Swaps in a minibinder against a DUF7736 protein

The target is a DUF7736 domain-containing protein from Candidatus Harrisonbacteria.

Target sequence: MEKKKFHCGDILSIITGRLLSPRRMHGVMDLLHFMTGDNGYGRDIPGASEICANHLLRQFPQLSSYEIEIALLELNKTLMSTPSHSEKKDIVVRWLEKQIKIYGAIFLVSQIPEDEWVEENHKRMIAKKK

Starting binder: QGPSKETLEIIYASFFGVFWLVSRVKKKIKAKKKAKKAIKKFSEIIEKLMDKLEELVPRLLESGDPEEVPEEIDDAFDDASIEFDILIAQQ

Predicted starting complex, target first:
């Protein structure tokens, strides 16, 4: 199975739903395209993101830790108590730098096996249709 | 003449980004179930992001090569994402 390097911020963006990637949308998009093999997610980005997030937490279980949940709560408090918008951007960058020191900057990500992706995506499409 | 491949990829990533943010944030707000006010704020943030993209995408297409326009697009997404994070945190 093919593997590809991604930044900690790319992975945390998919896991948290916050835009943390240094490449912004390009990093998020690249990670989703790689993990799914570009197989049919174009109309169901939320489903692709959720399937990918679950698979990333299986690959890197350290990212589901209670410490990350606490760190996110602290980030929220700091953002809400800081009135300057430019300072908020700096706060997010520094927050990501702290996570990098703990978990590493670069992760070697595996694709979702094609049969698993096809099955999970079909389940989502059927459930969405009611 | 048509836009460069790099320009088209930036435009595509911008539309992808809007859908990605809307989907992830909308799901989190719906799960809270409390707030016509939160849904209204969500819509206002998206409109602001879309207004900025409506300005920036034509500028990107006209110039073909300004480093400044891709950075302004990234800044617009940063702004929207931070506003969403705060909205969700406030419930």

All structures and binding effects here are computed estimates, untested in the laboratory.

Step 1. Problem: What do p.Ala13Met in binder helix 1 and p.Phe77Met in helix 3 do? Solution: Predicted binding is about unchanged, so the starting design stays. Met13 keeps alanine's contacts with target His26 and Met29 and adds Met25. Met77 gives up the phenylalanine's contact with Met25 and only grazes target Leu19. One nonpolar contact may simply replace another.

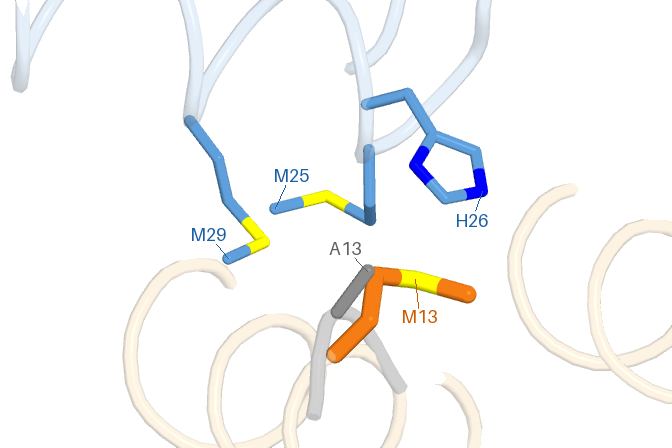
The p.Ala13Met swap beside target Met25, His26 and Met29, with the old side chain gray, the new one orange and target residues blue. Throughout, dashed lines are the polar contacts of just the one model drawn; the description keeps to bonds found in a majority of the models.

Step 2. Problem: How do p.Lys27Arg in helix 1 and p.Ala89Gly in helix 3 fare? Solution: Predicted binding is weaker, and both are dropped. Arginine keeps the positive charge but loses lysine's salt bridge to target Glu50. Glycine, with no side chain, loses alanine's fit against target Asn76 and Met80. Several helix 3 contacts with target Lys89 also disappear. Either swap could be responsible.

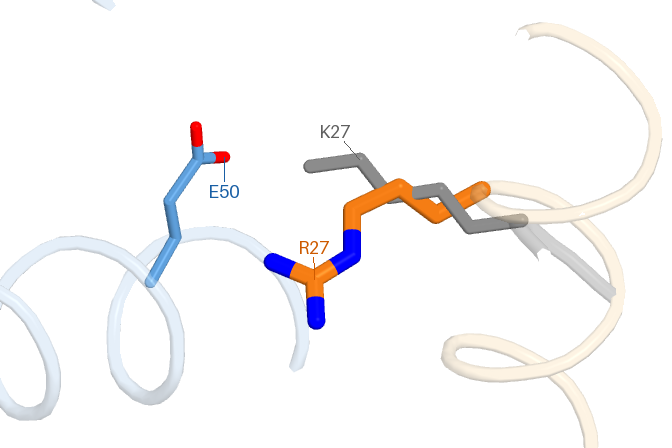
The p.Lys27Arg swap beside target Glu50.

Step 3. Problem: What follows from p.Ala13Ser, p.Asp74Trp, p.Ile82Phe and p.Asp85His? Solution: The predicted effect is strongly negative, so the starting design remains. Ser13 loses target His26, while Trp74 still lies against target Arg24. Phe82 trades target Val92 for Leu79 and His85. His85 of the binder hydrogen-bonds to target Arg18 and Asn76, but loses aspartate's salt bridge to Arg18. Lost charge pairing or extra bulk may matter, though no swap is isolated.

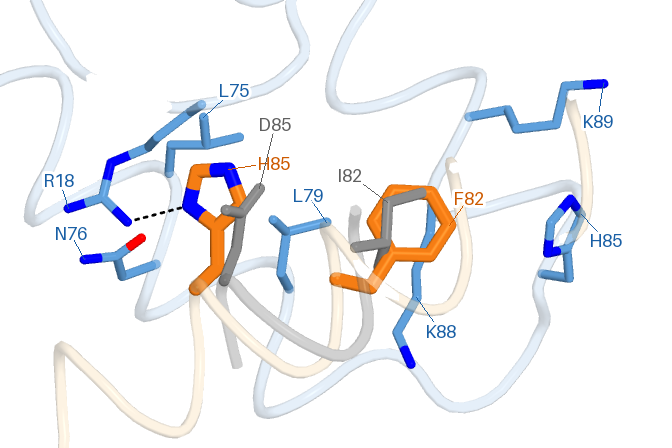
The p.Ile82Phe and p.Asp85His swaps among target residues including Arg18, Asn76, Leu79 and Lys88.

Step 4. Problem: What about p.Ser23Asn in helix 1 with p.Asp78Phe in helix 3? Solution: The pair is predicted to be harmless, but brings no gain and is not kept. Asn23 meets target Pro46 more lightly than serine does. Phe78 loses the salt bridge to target Arg24 and instead rests against Arg24, Lys89 and Val92. Nonpolar contact may compensate for the missing charge.

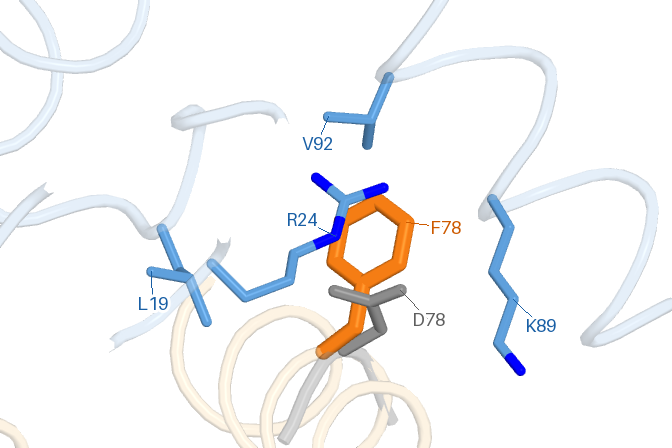
The p.Asp78Phe swap beside target Leu19, Arg24, Lys89 and Val92.

Step 5. Problem: What happens with p.Ala13Phe and p.Arg24Asn, both in helix 1? Solution: Predicted binding is stronger, and this becomes the best design so far. Phe13 keeps target His26 and Met29 and extends to His33. Asn24 stays against target Gly17 and adds a hydrogen bond to its backbone. Broader nonpolar cover and a short polar side chain both plausibly help, but their shares are unknown.

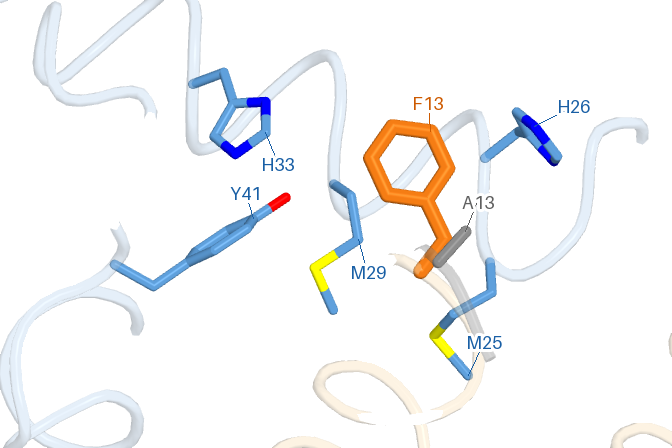
The p.Ala13Phe swap beside target Met25, His26, Met29, His33 and Tyr41.

Step 6. Problem: How does the binder take p.Ile10Gln in helix 1 and p.Ile86Tyr in helix 3? Solution: Predicted binding is much weaker, and neither is kept. Position 10 only brushes target His26, before and after. Ile86 nestles against target Leu79, Met80 and Lys88, whereas Tyr86 merely skims Asn76, and the binder shifts on the target. The ring may be too large for this spot, although Gln10 could also disturb the binder's fold.

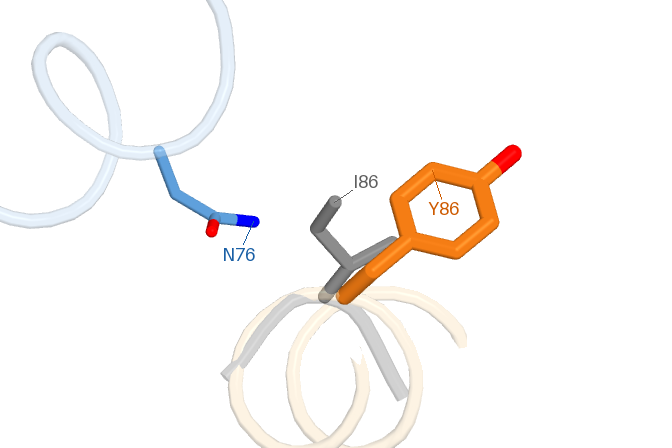
The p.Ile86Tyr swap near target Asn76, with the old binder laid onto the new pose.

Step 7. Problem: What comes of p.Glu9Asp and p.Phe19Thr in helix 1, with p.Phe77His and p.Ile86Val in helix 3? Solution: The predicted effect is positive, and all four enter the best design so far. Position 9 has no lasting target contact either way. Thr19 keeps target Ile45 and adds Pro46, His77 keeps Met25, and Val86 retains only Lys88. Binder Phe13 and Phe16 now reach target Met25. Smaller side chains may let helix 1 settle better, but no single swap can be credited.

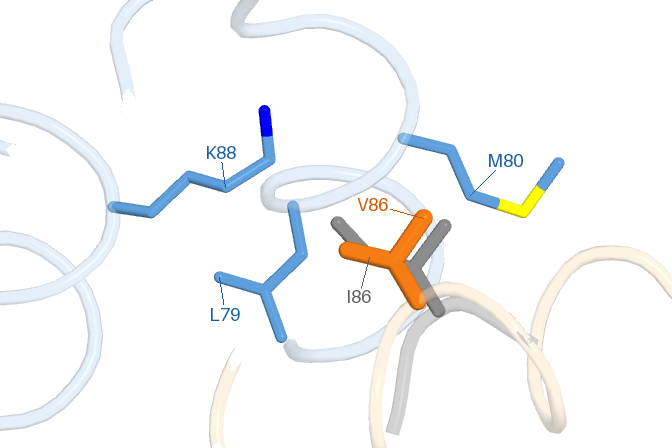
The p.Ile86Val swap beside target Leu79, Met80 and Lys88.

Step 8. Problem: What is the effect of p.Phe16Trp and p.Gly17Tyr, neighbors in helix 1? Solution: They are predicted to be very harmful and are discarded. Trp16 keeps target Met25, Val28, Met29, Leu32 and Ile45 and adds Pro46. Gly17 hardly meets Met25, while Tyr17 presses against it and target Leu19. Meanwhile, binder Phe13 and Leu21 lose Met25, and Thr19 loses Ile45. The added bulk may prop the helix away from its other partners.

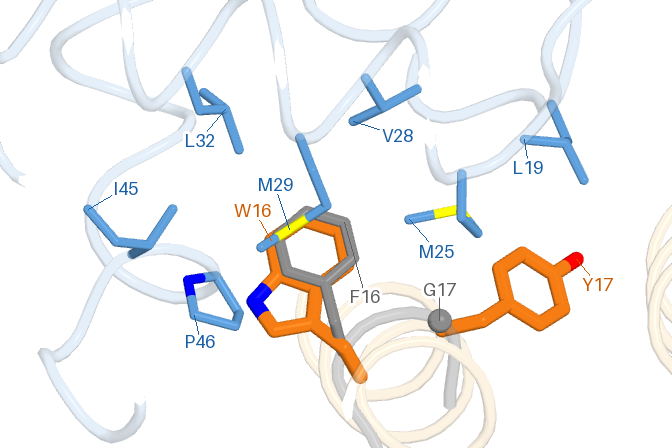
The p.Phe16Trp and p.Gly17Tyr swaps among target residues including Leu19, Met25, Met29 and Ile45.

Step 9. Problem: Where do p.Gly17Leu in helix 1 and p.Ile82Gln in helix 3 lead? Solution: Predicted binding is far weaker, so the step 7 design stays. The variant cannot be placed reliably, leaving its contacts unknown. Leucine may crowd the space by target Met25, and polar glutamine may poorly replace isoleucine against target His85, Lys88 and Lys89.

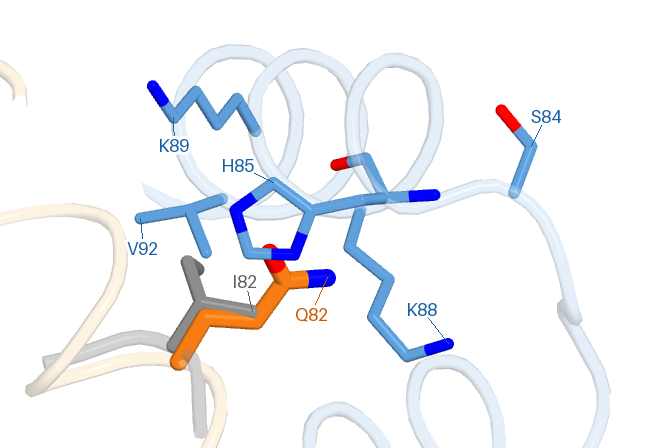
The p.Ile82Gln swap near target His85, Lys88, Lys89 and Val92, with the variant laid onto the earlier design's pose.

Step 10. Problem: How do p.Phe13Leu, p.Asn24Tyr, p.Glu83Lys and p.Val86Ala perform together? Solution: The set has a large negative predicted effect and is dropped. Leu13 keeps target Met25, His26 and Met29. Tyr24 lies against target Thr16 and Gly17 but loses the backbone hydrogen bond. Lys83 loses a faint contact with target His85, and Ala86 trades Lys88 for Met80. Binder Lys27 also loses its salt bridge to target Glu50. The contacts do not single out a cause.

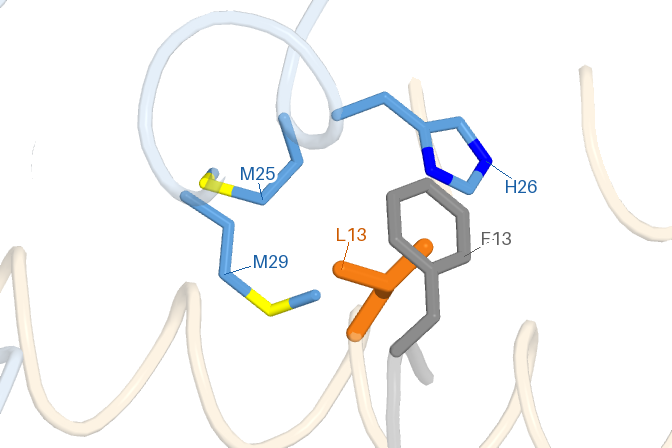
The p.Phe13Leu swap beside target Met25, His26 and Met29.

Step 11. Problem: What do p.Gly2His, in the binder's opening loop, and p.Asp78Gln in helix 3 change? Solution: The predicted effect is neutral, and the best design so far stands. Position 2 makes no steady contact in either form. Gln78 exchanges the salt bridge to target Arg24 for contact with Leu19, Arg24 and Lys89. Binder Asp74 now pairs with that arginine, which may cover the loss.

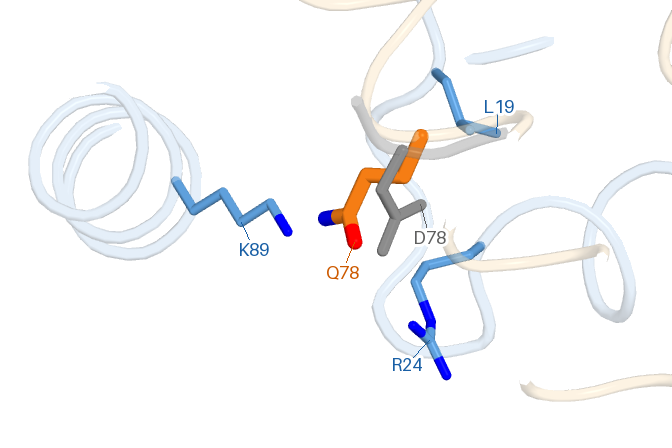
The p.Asp78Gln swap beside target Leu19, Arg24 and Lys89.

Step 12. Problem: What results from p.Phe16Tyr and p.Gly17Asn in helix 1, with p.Asp74Gly and p.Asp78Gly in helix 3? Solution: Predicted binding falls sharply, and none is kept. No dependable binding arrangement emerges. The glycines remove side chains that meet target Arg24 and His26, and may loosen helix 3. Tyr16 adds a hydroxyl where phenylalanine faces a nonpolar patch. As in steps 8 and 9, Gly17 is replaced, which suggests that space there is tight.

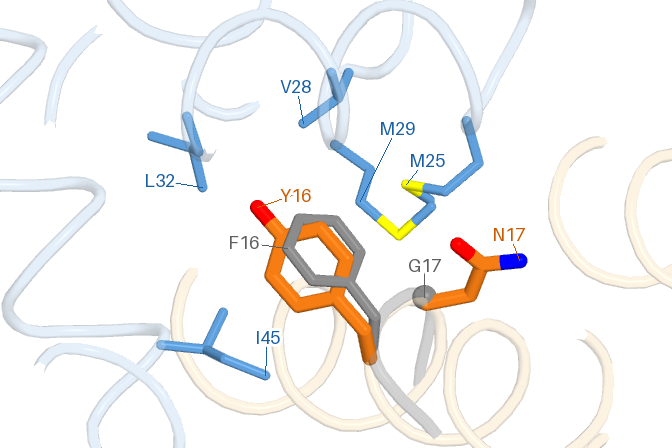
The p.Phe16Tyr and p.Gly17Asn swaps near target Met25, Val28, Met29, Leu32 and Ile45, with the variant laid onto the earlier design's pose.

Step 13. Problem: How about p.Asp74Ser and p.Asp78Glu in helix 3? Solution: Predicted binding holds about level, and the swaps are not adopted. Ser74 loses the hydrogen bond to target His26 and only skirts Arg23 through His26. The longer Glu78 forms salt bridges with both target Arg24 and Lys89, while binder Lys27 loses its bridge to Glu50. Gains and losses may cancel.

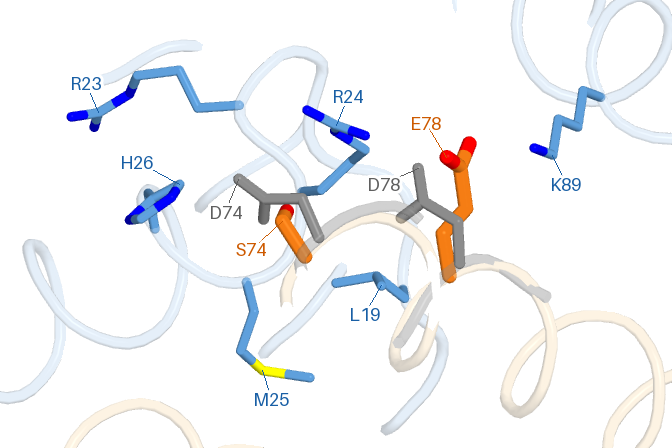
The p.Asp74Ser and p.Asp78Glu swaps near target Arg24, His26 and Lys89.

Step 14. Problem: What does p.Phe13Leu do when paired with p.Asn24Met in helix 1? Solution: This pair is predicted to be harmless, without displacing the best design so far. Leu13 again preserves target Met25, His26 and Met29. Met24 loses the hydrogen bond to target Gly17 but stays against it and reaches Pro46 and Ser49. So neither Leu13 nor the loss of that bond seems sufficient to explain step 10.

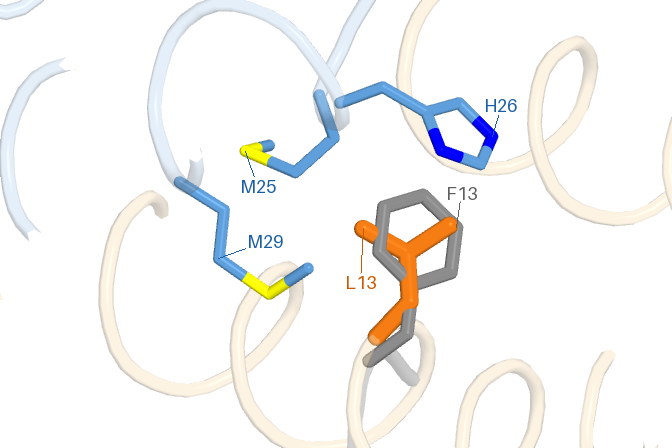
The p.Phe13Leu swap beside target Met25, His26 and Met29.

Step 15. Problem: What is the outcome of p.Ala35Ser in a binder loop and p.Asp85Ala in helix 3? Solution: Predicted binding hardly moves, and neither is carried forward. Position 35 has no stable target contact before or after. Ala85 loses the salt bridge to target Arg18 and only grazes Arg18 and Leu79. That bridge appears dispensable here, making its loss alone an unlikely explanation for step 3.

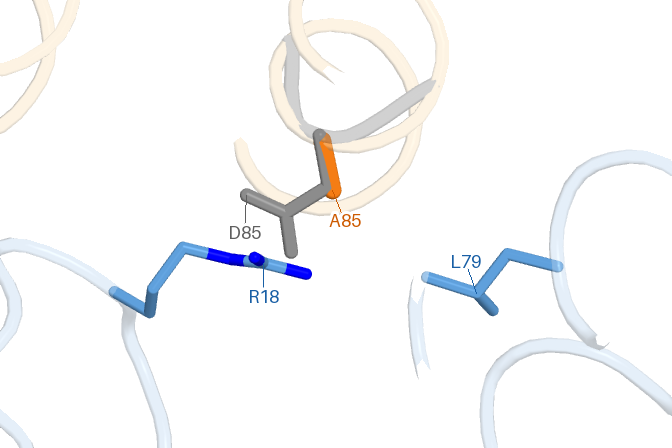
The p.Asp85Ala swap beside target Arg18 and Leu79.

Step 16. Problem: What happens with p.Phe15Leu and p.Phe16Asp in helix 1, plus p.Glu71Asp and p.Glu83Asp in helix 3? Solution: The predicted effect is roughly neutral, so the best design so far stays. Leu15 loses a slight contact with target Ile45, and Asp16 keeps only Met29 and Ile45. Asp71 loses the salt bridge to target Arg24, while Asp83 gains a hydrogen bond to target His85. The contacts do not explain why a charge is tolerated at so nonpolar a site.

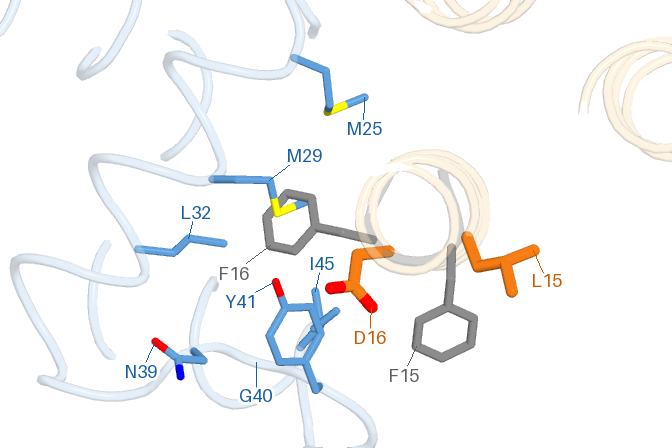
The p.Phe16Asp and p.Phe15Leu swaps near target residues including Met29, Leu32, Tyr41 and Ile45.

The best design overall comes from step 7 and has stronger predicted binding than the start, with a confidently modeled interface. It carries p.Glu9Asp, p.Ala13Phe, p.Phe19Thr, p.Arg24Asn, p.Phe77His and p.Ile86Val.

Final binder: QGPSKETLDIIYFSFFGVTWLVSNVKKKIKAKKKAKKAIKKFSEIIEKLMDKLEELVPRLLESGDPEEVPEEIDDAHDDASIEFDVLIAQQ

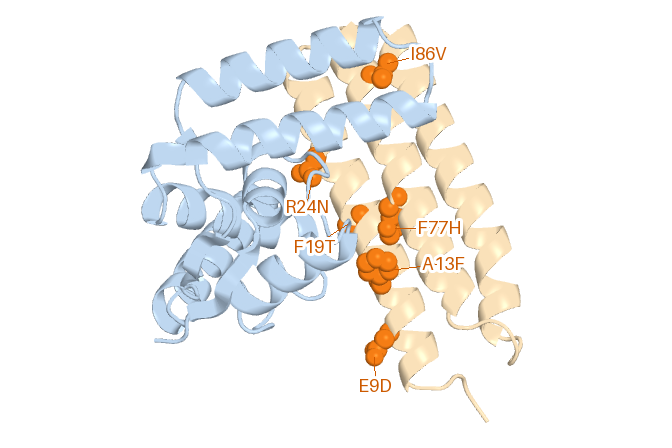
The whole final complex, with the target pale blue, the binder pale orange and side chains that differ from the start as orange spheres.

What does this target want? On binder helix 1, the predictions favor a sizable nonpolar residue at 13, phenylalanine or leucine, against target Met25, His26 and Met29. Phe16 and Trp20 cover the patch around target Val28 and Ile45, though Asp16 is tolerated in one combination and Trp20 is never varied. Thr19 suffices beside target Ile45 and Pro46. Position 24 accepts asparagine or methionine by target Gly17, and Lys27 pairs with target Glu50.

On helix 3, the predictions favor Ile82 and a modest branched residue at 86, both against target Lys88, with His77 by target Met25. Acidic residues complement target Arg18, Arg24 and Lys89, but individual salt bridges appear replaceable, and binder position 78 also accepts phenylalanine or glutamine.

The predictions argue against replacing binder Gly17 or Ile82, placing tyrosine at 24 or 86, or adding glycines to helix 3. Each warning comes from combined swaps, so it remains an inference.